The starting design is a 67-residue minibinder that lays two helices against an IPExxxVDY family protein from Sinomicrobium.

Target sequence: MATLKLSDDFYEPTCSLVAVHCPLEAYRLAYFLNLHLQIRLRRIAGRASSECDVLSEYYEWENQMEETVWALIVNATRTQALSAGNDLFPSDEFTVTNYLIPEMKKVDYFLKIENGEGYDTEKQIVQKINEIPRVTTAYEVDVNQLKSKHNLIFL

Starting design: SPQRERNRREVAAEEALDPYLLTAFFDLLNELLESGEKSDEQIERMMDGFVGILAAIEAQIAATRAQ

This is the structural model for those sequences.
Amino acid sequence: MATLKLSDDFYEPTCSLVAVHCPLEAYRLAYFLNLHLQIRLRRIAGRASSECDVLSEYYEWENQMEETVWALIVNATRTQALSAGNDLFPSDEFTVTNYLIPEMKKVDYFLKIENGEGYDTEKQIVQKINEIPRVTTAYEVDVNQLKSKHNLIFL
Amino acid sequence: SPQRERNRREVAAEEALDPYLLTAFFDLLNELLESGEKSDEQIERMMDGFVGILAAIEAQIAATRAQ
């Protein structure tokens, strides 16, 4: 009884997640989200997921009046790494792609909304995002079906 | 050293600078959005010319600090 799993699972259901397929750079998408949703994302440099320790381009807005937190997070992050070589094939640099949510590799961005309320509100947000001309598509994601959902926690 | 690729070191240094410059640029975009001073087309031109806009951001910051 002392090891109840109330803390993490209890807070996860209040999180709304929107997948966004968009070819724009993150700063352009973040700007158009601010414009079309009337939110105030700001870039936060040097933020990494607490679970996978991968630096991701990250934009956040804490709306203190409604007690909600909005975050735009890049799914795929590319870094350069060196492979171990041998005598005939010296070490090479190569690109490693890390995915925040590896089970959804095709998604460019995630928009996370903590403490957002109402099913209709989430649908309105998705509808507004889909009206942005440069967005290919956006849709709700059930966070509870994601095996990698803990990668969405940024401290 | 076997790493004779000065271009790679110069690119890596420029990538290290981009996060701080990108943050400043985005702060400027938010200020312009809130003020309504620029049209959508003007904002998109600023994004298209990101390198030139970084120079303008530094000039704007210096002007603001002089006030």
């Amino acid at each position: 009884m002392a090891t109840l799993k109330l803390s993490d699972d209890f807070y996860e259901p209040t999180c709304s997640l929107v997948a966004v397929h968009c070819p724009l750079e993150a700063y352009r998408l973040a700007y158009f989200l601010n414009l079309h949703l009337q939110i105030r994302l700001r870039r936060i440099a040097g933020r990494a997921s607490s679970e996978c320790d991968v630096l991701s381009e990250y934009y956040e807005w804490e709306n203190q009046m409604e007690e909600t937190v909005w975050a735009l997070i890049v799914n795929a992050t590319r870094t350069q790494a060196l492979s171990a070589g041998n005598d005939l094939f010296p070490s090479d640099e190569f690109t490693v792609t890390n995915y925040l949510i590896p089970e959804m590799k095709k998604v460019d961005y995630f928009l996370k909304i903590e403490n957002g309320e109402g099913y209709d509100t989430e649908k309105q947000i998705v509808q507004k995002i889909n009206e942005i001309p440069r967005v290919t598509t956006a849709y709700e994601v059930d966070v509870n079906q994601l095996k990698s959902k803990h990668n969405l926690i940024f401290l | 050293s076997p790493q004779r690729e000065r271009n790679r070191r110069e690119v890596a240094a420029e990538e290290a600078l981009d996060p701080y410059l990108l943050t400043a640029f985005f702060d400027l975009l938010n200020e312009l959005l809130e003020s309504g001073e620029k049209s959508d087309e003007q904002i998109e031109r600023m994004m298209d010319g990101f390198v030139g806009i970084l120079a303008a951001i530094e000039a704007q910051i210096a002007a603001t600090r002089a006030q």

All structures and outcomes here are computed, with no binding measurements behind them.

The binder's L22, F25, F26, L29 and L33 (first helix) and I43 and M47 (second helix) cover a patch centred on target Y27 and Y31. Around it, binder E34, E44 and D48 form salt bridges with target R40, R134 and R28, respectively. Each step makes a replacement in the working design, the best binder so far.

## Step 1: D40Q

Binder D40, in the second helix, grazes target L35. Does D40Q make a better or a worse binder?

Prediction: A far worse one. No reliable bound arrangement emerges, and so faint a contact does not explain the loss.

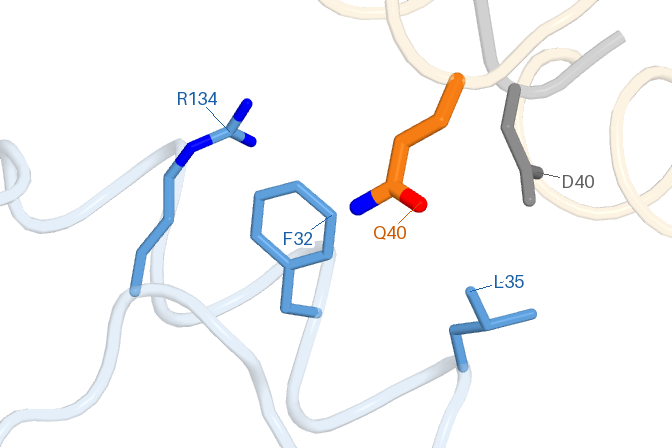
D40Q near target F32, L35 and R134, with the old side chain gray, the new one orange and target residues blue. The close-ups each come from a single predicted structure, whose polar contacts are dashed; a bond that most other predictions lack is treated as absent in the text.

## Step 2: R8E

Binder R8, in the first helix, brushes target Q80. Would R8E be a stronger or a weaker candidate?

Prediction: Neither; it seems equivalent and is not kept. E8 makes no lasting target contact, which suggests that charge matters little here.

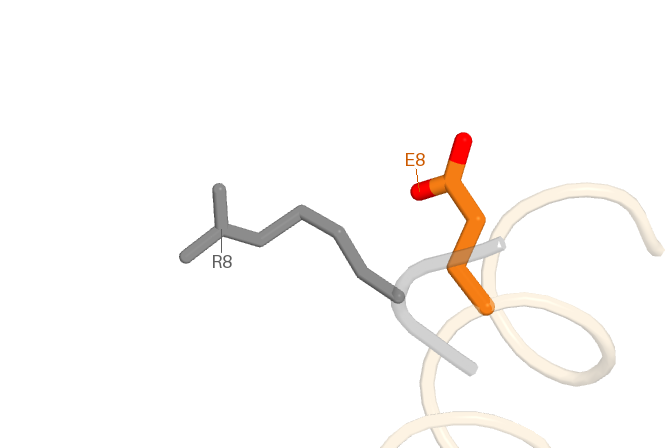
R8E, with no target residue near enough to draw.

## Step 3: D27E

Binder D27, in the first helix, lightly touches target R42. Does D27E weaken binding?

Prediction: Yes, greatly, and the binder's placement becomes uncertain. The charge is unchanged, so glutamate's extra length may be responsible.

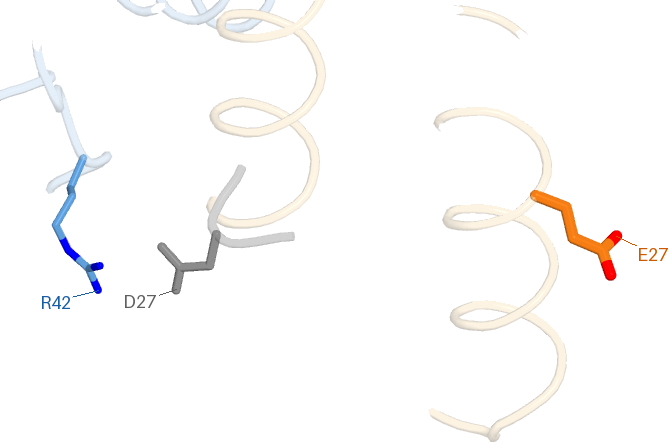
D27E overlaid on the earlier pose, beside target R42.

## Step 4: Q3L

Binder Q3, early in the first helix, just reaches target E93. Would Q3L lose grip on the target?

Prediction: Yes, its grip would loosen sharply. No dependable pose is found, a result that this marginal contact leaves unexplained.

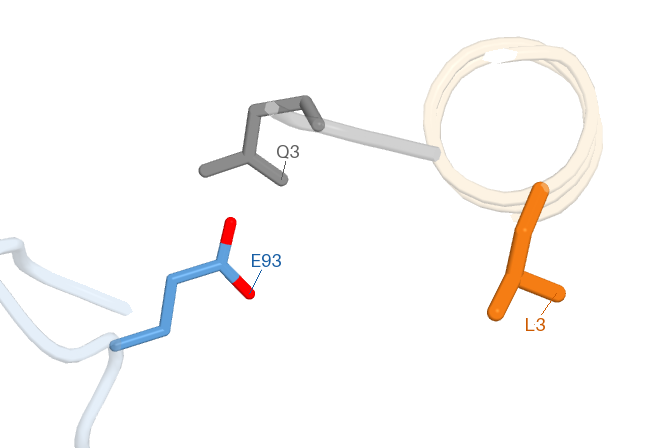
Q3L overlaid on the earlier pose, beside target E93.

## Step 5: L33Y

Binder L33 rests against target Y31, N34 and L35. Is L33Y likely to make the binder stickier?

Prediction: No, likely far less sticky, with no convincing bound position. Tyrosine's ring may be too bulky for the space leucine fills.

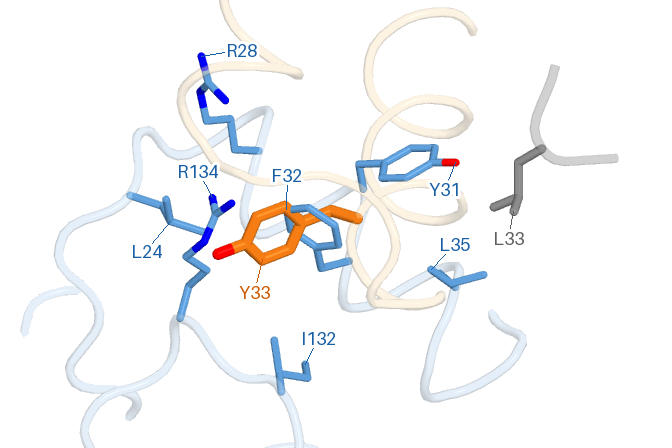
L33Y overlaid on the earlier pose, among target residues including Y31, F32 and L35.

## Step 6: V51D

Binder V51, in the second helix, has no consistent target contact. Does V51D improve binding?

Prediction: Yes, greatly, and this becomes the working design. D51 forms a salt bridge with target R28 and both touches and hydrogen-bonds to target Y27, which binder L29 now also reaches. These polar bonds, impossible for valine's side chain, probably outweigh repulsion from nearby target E25.

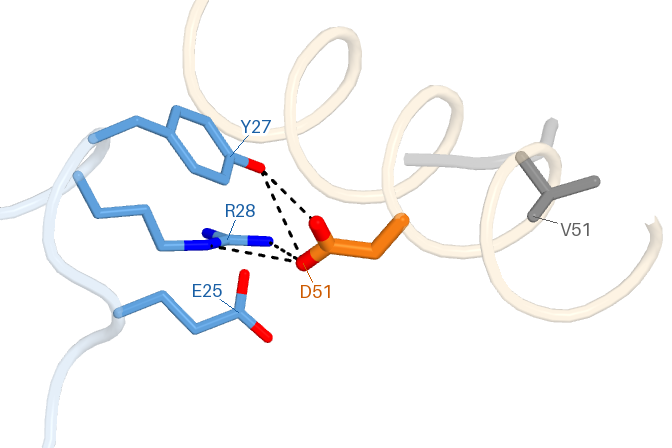
V51D with target E25, Y27 and R28, the old binder overlaid on the new pose.

## Step 7: L29Q

Binder L29 now lies against target Y27 and Y31. Does L29Q make a better or a worse binder?

Prediction: A far worse one, with no trustworthy pose. Polar, unbranched glutamine is probably a poor substitute for leucine against these aromatic rings.

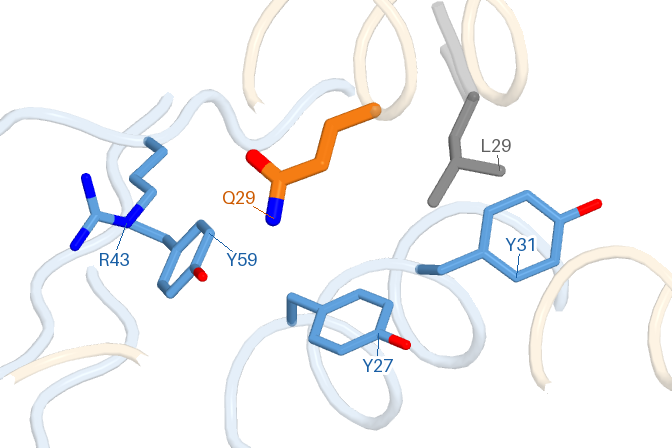
L29Q overlaid on the earlier pose, with target Y27, Y31, R43 and Y59.

## Step 8: F50Y

Binder F50, in the second helix, skims target Y27. Would F50Y be a stronger or a weaker candidate?

Prediction: Much weaker, it seems. Y50 presses against target Y27, but the binder shifts: its T23 loses a hydrogen bond to target R43, and its M47 leaves target Y31. Accommodating the added hydroxyl may force that move.

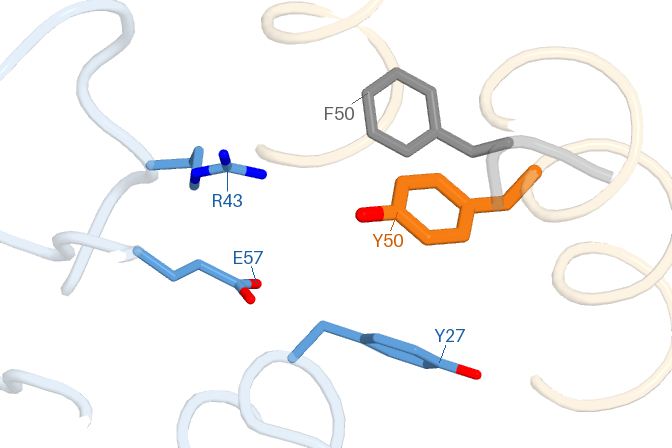
F50Y with target Y27, R43 and E57, the old binder overlaid on the new pose.

## Step 9: L33Y

With D51 in place, binder L33 still meets target Y31, N34 and L35. Does L33Y weaken this design?

Prediction: Yes, severely. Y33 retains only target L35, and the binder moves. Contacts form elsewhere, including a hydrogen bond from binder N30 to target Y31, but binder T23, F25 and F26 lose their respective links to target R43, Y27 and R42. The larger ring plausibly displaces the helix.

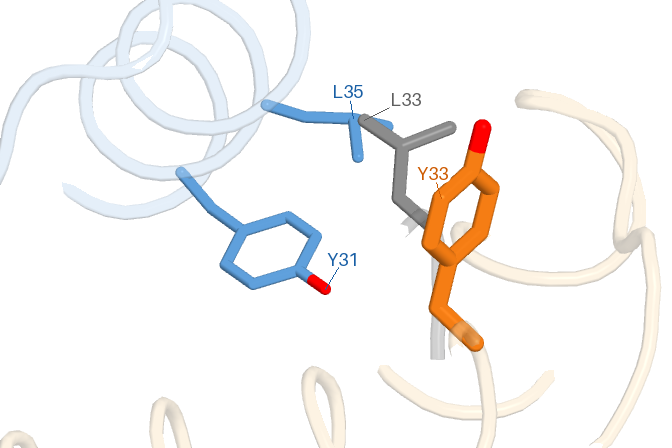
L33Y with target Y31 and L35, the old binder overlaid on the new pose.

## Step 10: P19S

Binder P19, in the first helix, only brushes target R43 and A45 in the working design. Would P19S lose grip?

Prediction: No, its grip would tighten, and S19 joins D51 in the working design. Serine hydrogen-bonds to target R43 through both backbone and side chain, so the hydroxyl that proline lacks probably helps. Binder F50 settles against target Y27, while binder E44 trades contact with target F32 for a salt bridge to target R28.

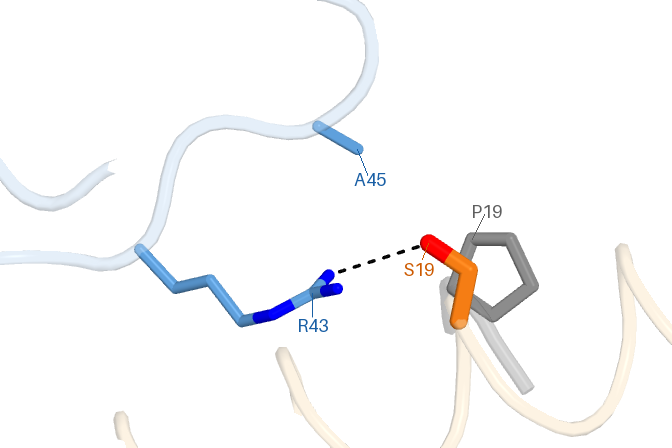
P19S beside target R43 and A45.

## Step 11: D40Q

Binder D40 now has no regular partner on the target. Is D40Q likely to make this design stickier?

Prediction: No, likely far less sticky. Q40 leans on target F32 and the pose changes. Binder D18 gains a salt bridge to target R43 and binder S19 bonds to that arginine's backbone, but the earlier hydrogen bonds from binder S19 and T23 disappear. The new contact may draw the binder out of position.

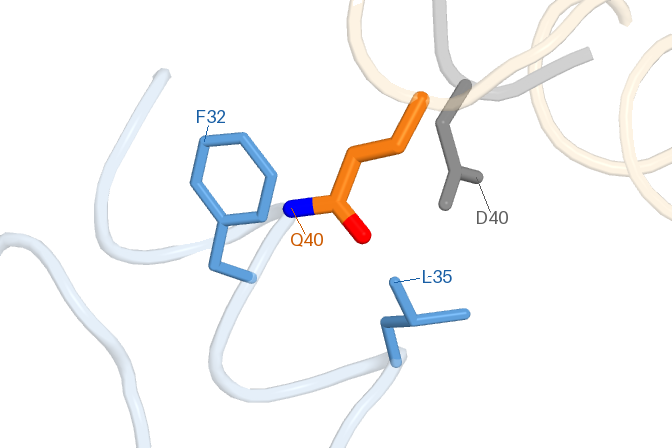
D40Q beside target F32 and L35.

## Step 12: F26V

Binder F26 nestles among target Y27, A30, Y31, R42 and Y59. Does F26V improve binding?

Prediction: No, it is roughly neutral and is not kept. V26 touches target R43 and Y59, binder M47 gains target F32, and binder E44 loses its bridge to target R28. Despite its broad reach, the ring appears dispensable.

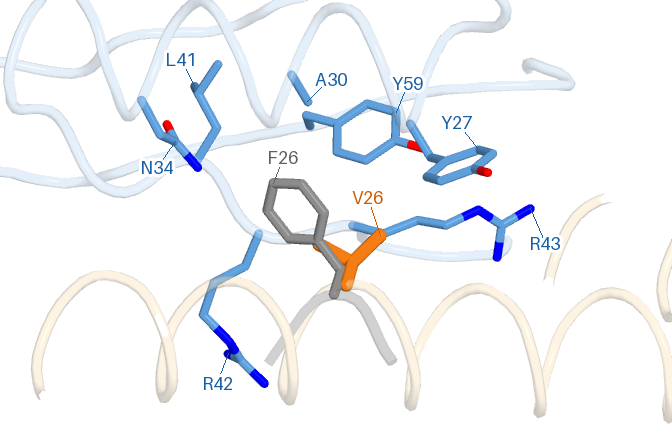
F26V among target residues including Y27, R42, R43 and Y59.

## Step 13: L29M

Binder L29 sits against target Y27 and Y31. Does L29M make a better or a worse binder?

Prediction: A far worse one, although M29 touches the same tyrosines. Binder F50 loses target Y27, and binder E44 swaps its bridge to target R28 for contact with target F32. Leucine's branched shape seems to matter beyond its hydrophobicity.

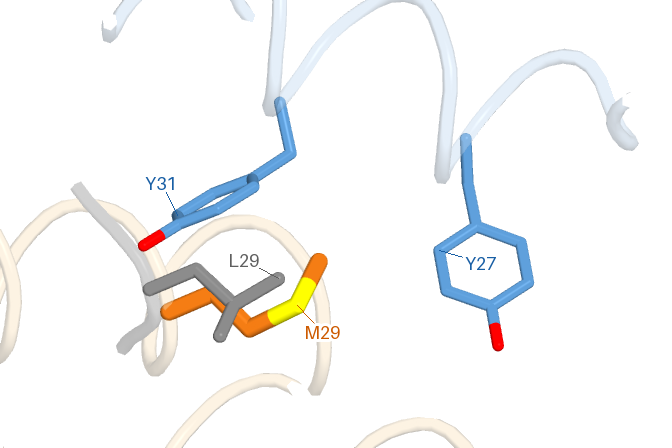
L29M against target Y27 and Y31.

## Step 14: L33V

Binder L33 contacts target Y31, N34 and L35. Would L33V be a stronger or a weaker candidate?

Prediction: Neither; it seems equivalent, and leucine stays. V33 keeps target Y31 and L35, though binder L29 loses target Y31 and binder E44 its bridge to target R28. This site apparently accepts a smaller aliphatic group more readily than a bulky ring.

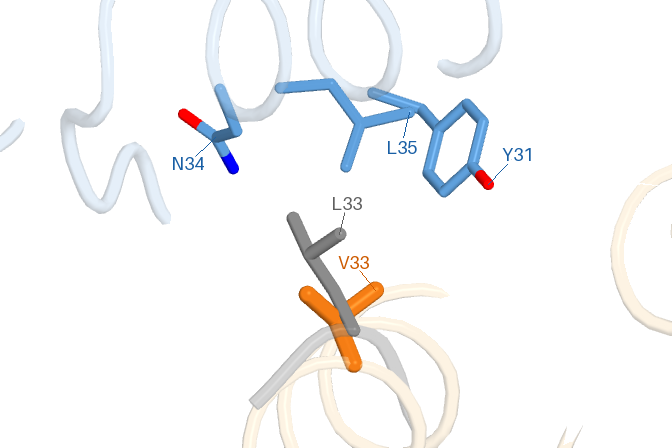
L33V beside target Y31, N34 and L35.

## Step 15: I43L

Binder I43 rests on target Y31. Does I43L weaken binding?

Prediction: Yes, by a wide margin. L43 keeps target Y31 and adds target F32, so the contacts do not explain the drop.

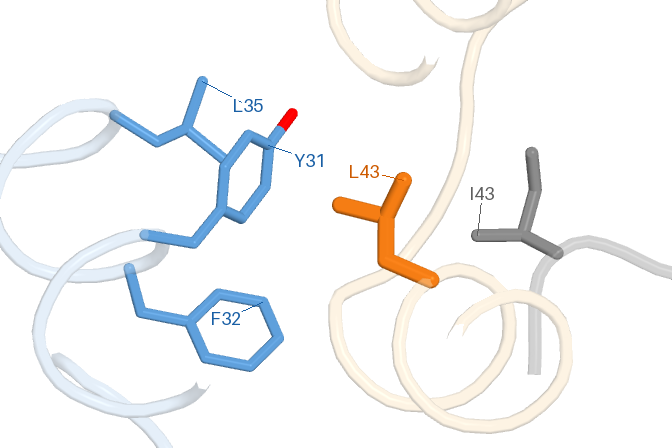
I43L with target Y31, F32 and L35, the old binder overlaid on the new pose.

## Step 16: D48N

Binder D48, in the second helix, forms a salt bridge with target R28. Would D48N lose grip?

Prediction: No, its grip stays about the same, and aspartate is retained. N48 hydrogen-bonds to target R28, while binder M47 loses its backbone bond to that arginine. A neutral partner may suffice because binder E44 and D51 still supply negative charge.

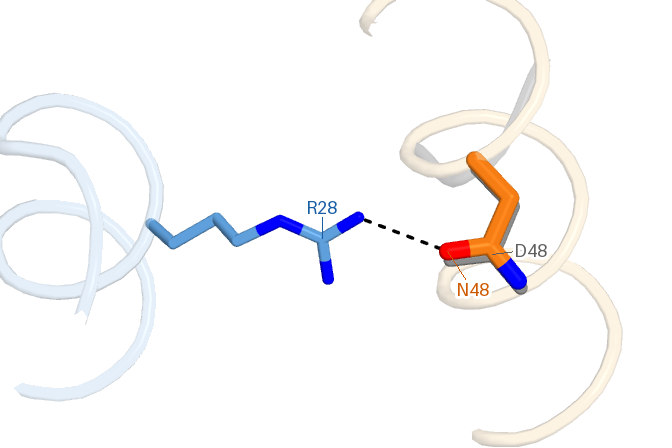
D48N beside target R28.

## Step 17: D27E

Binder D27 now forms a salt bridge with target R42. Is D27E likely to make this design stickier?

Prediction: No, likely far less sticky. E27 holds no stable target contact, and binder M47 loses its backbone hydrogen bond to target R28. The longer side chain probably carries the charge out of position.

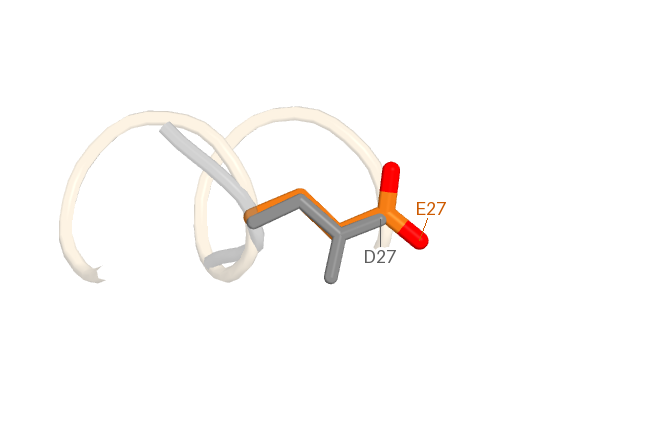
D27E, the old binder overlaid on the new pose, with no target residue near enough to draw.

## Step 18: D27P

Binder D27 pairs with target R42 from within the first helix. Does D27P improve binding?

Prediction: No, it makes binding far worse and leaves the pose unresolved. Proline removes the charge and, lacking a backbone amide hydrogen, probably disrupts the helix.

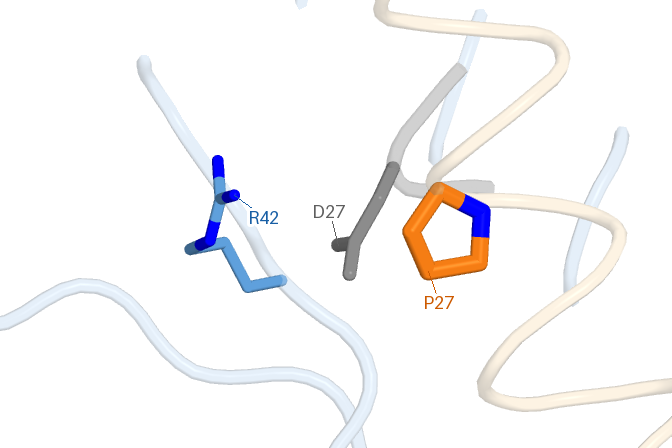
D27P overlaid on the earlier pose, beside target R42.

## What does this target want from a binder?

The best design overall is P19S+V51D, which has a confidently modelled interface and is predicted to bind far better than the start.

Final design: SPQRERNRREVAAEEALDSYLLTAFFDLLNELLESGEKSDEQIERMMDGFDGILAAIEAQIAATRAQ

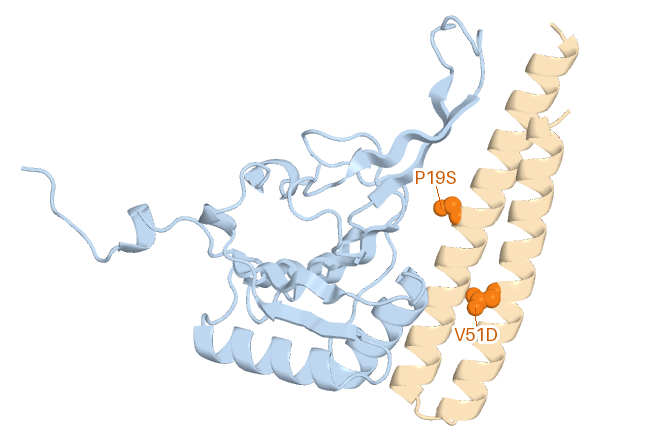
The final complex, with the target pale blue, the binder pale orange and the side chains changed by P19S+V51D as orange spheres.

The predictions favor a closely fitted hydrophobic face over target Y27 and Y31, built from binder L22, F25, F26, L29, L33, I43, M47 and F50. They prefer leucine at binder position 29, isoleucine at 43 and phenylalanine at 50 even over close chemical relatives, while 26 and 33 each tolerate valine.

Around that face, they favor polar partners for the target's arginines. Binder S19 and T23 offer hydroxyls to target R43, binder D27 offers a short acid to target R42, and binder D51 engages both target R28 and Y27. Binder position 48 accepts aspartate or asparagine. Binder N30, E34 and E44 complete the polar rim, though no step tests them.

The predictions argue against tyrosine at binder position 33, and glutamate or proline at 27. They also disfavor Q3L and D40Q, so a binder residue that hardly meets the target is not necessarily free to change.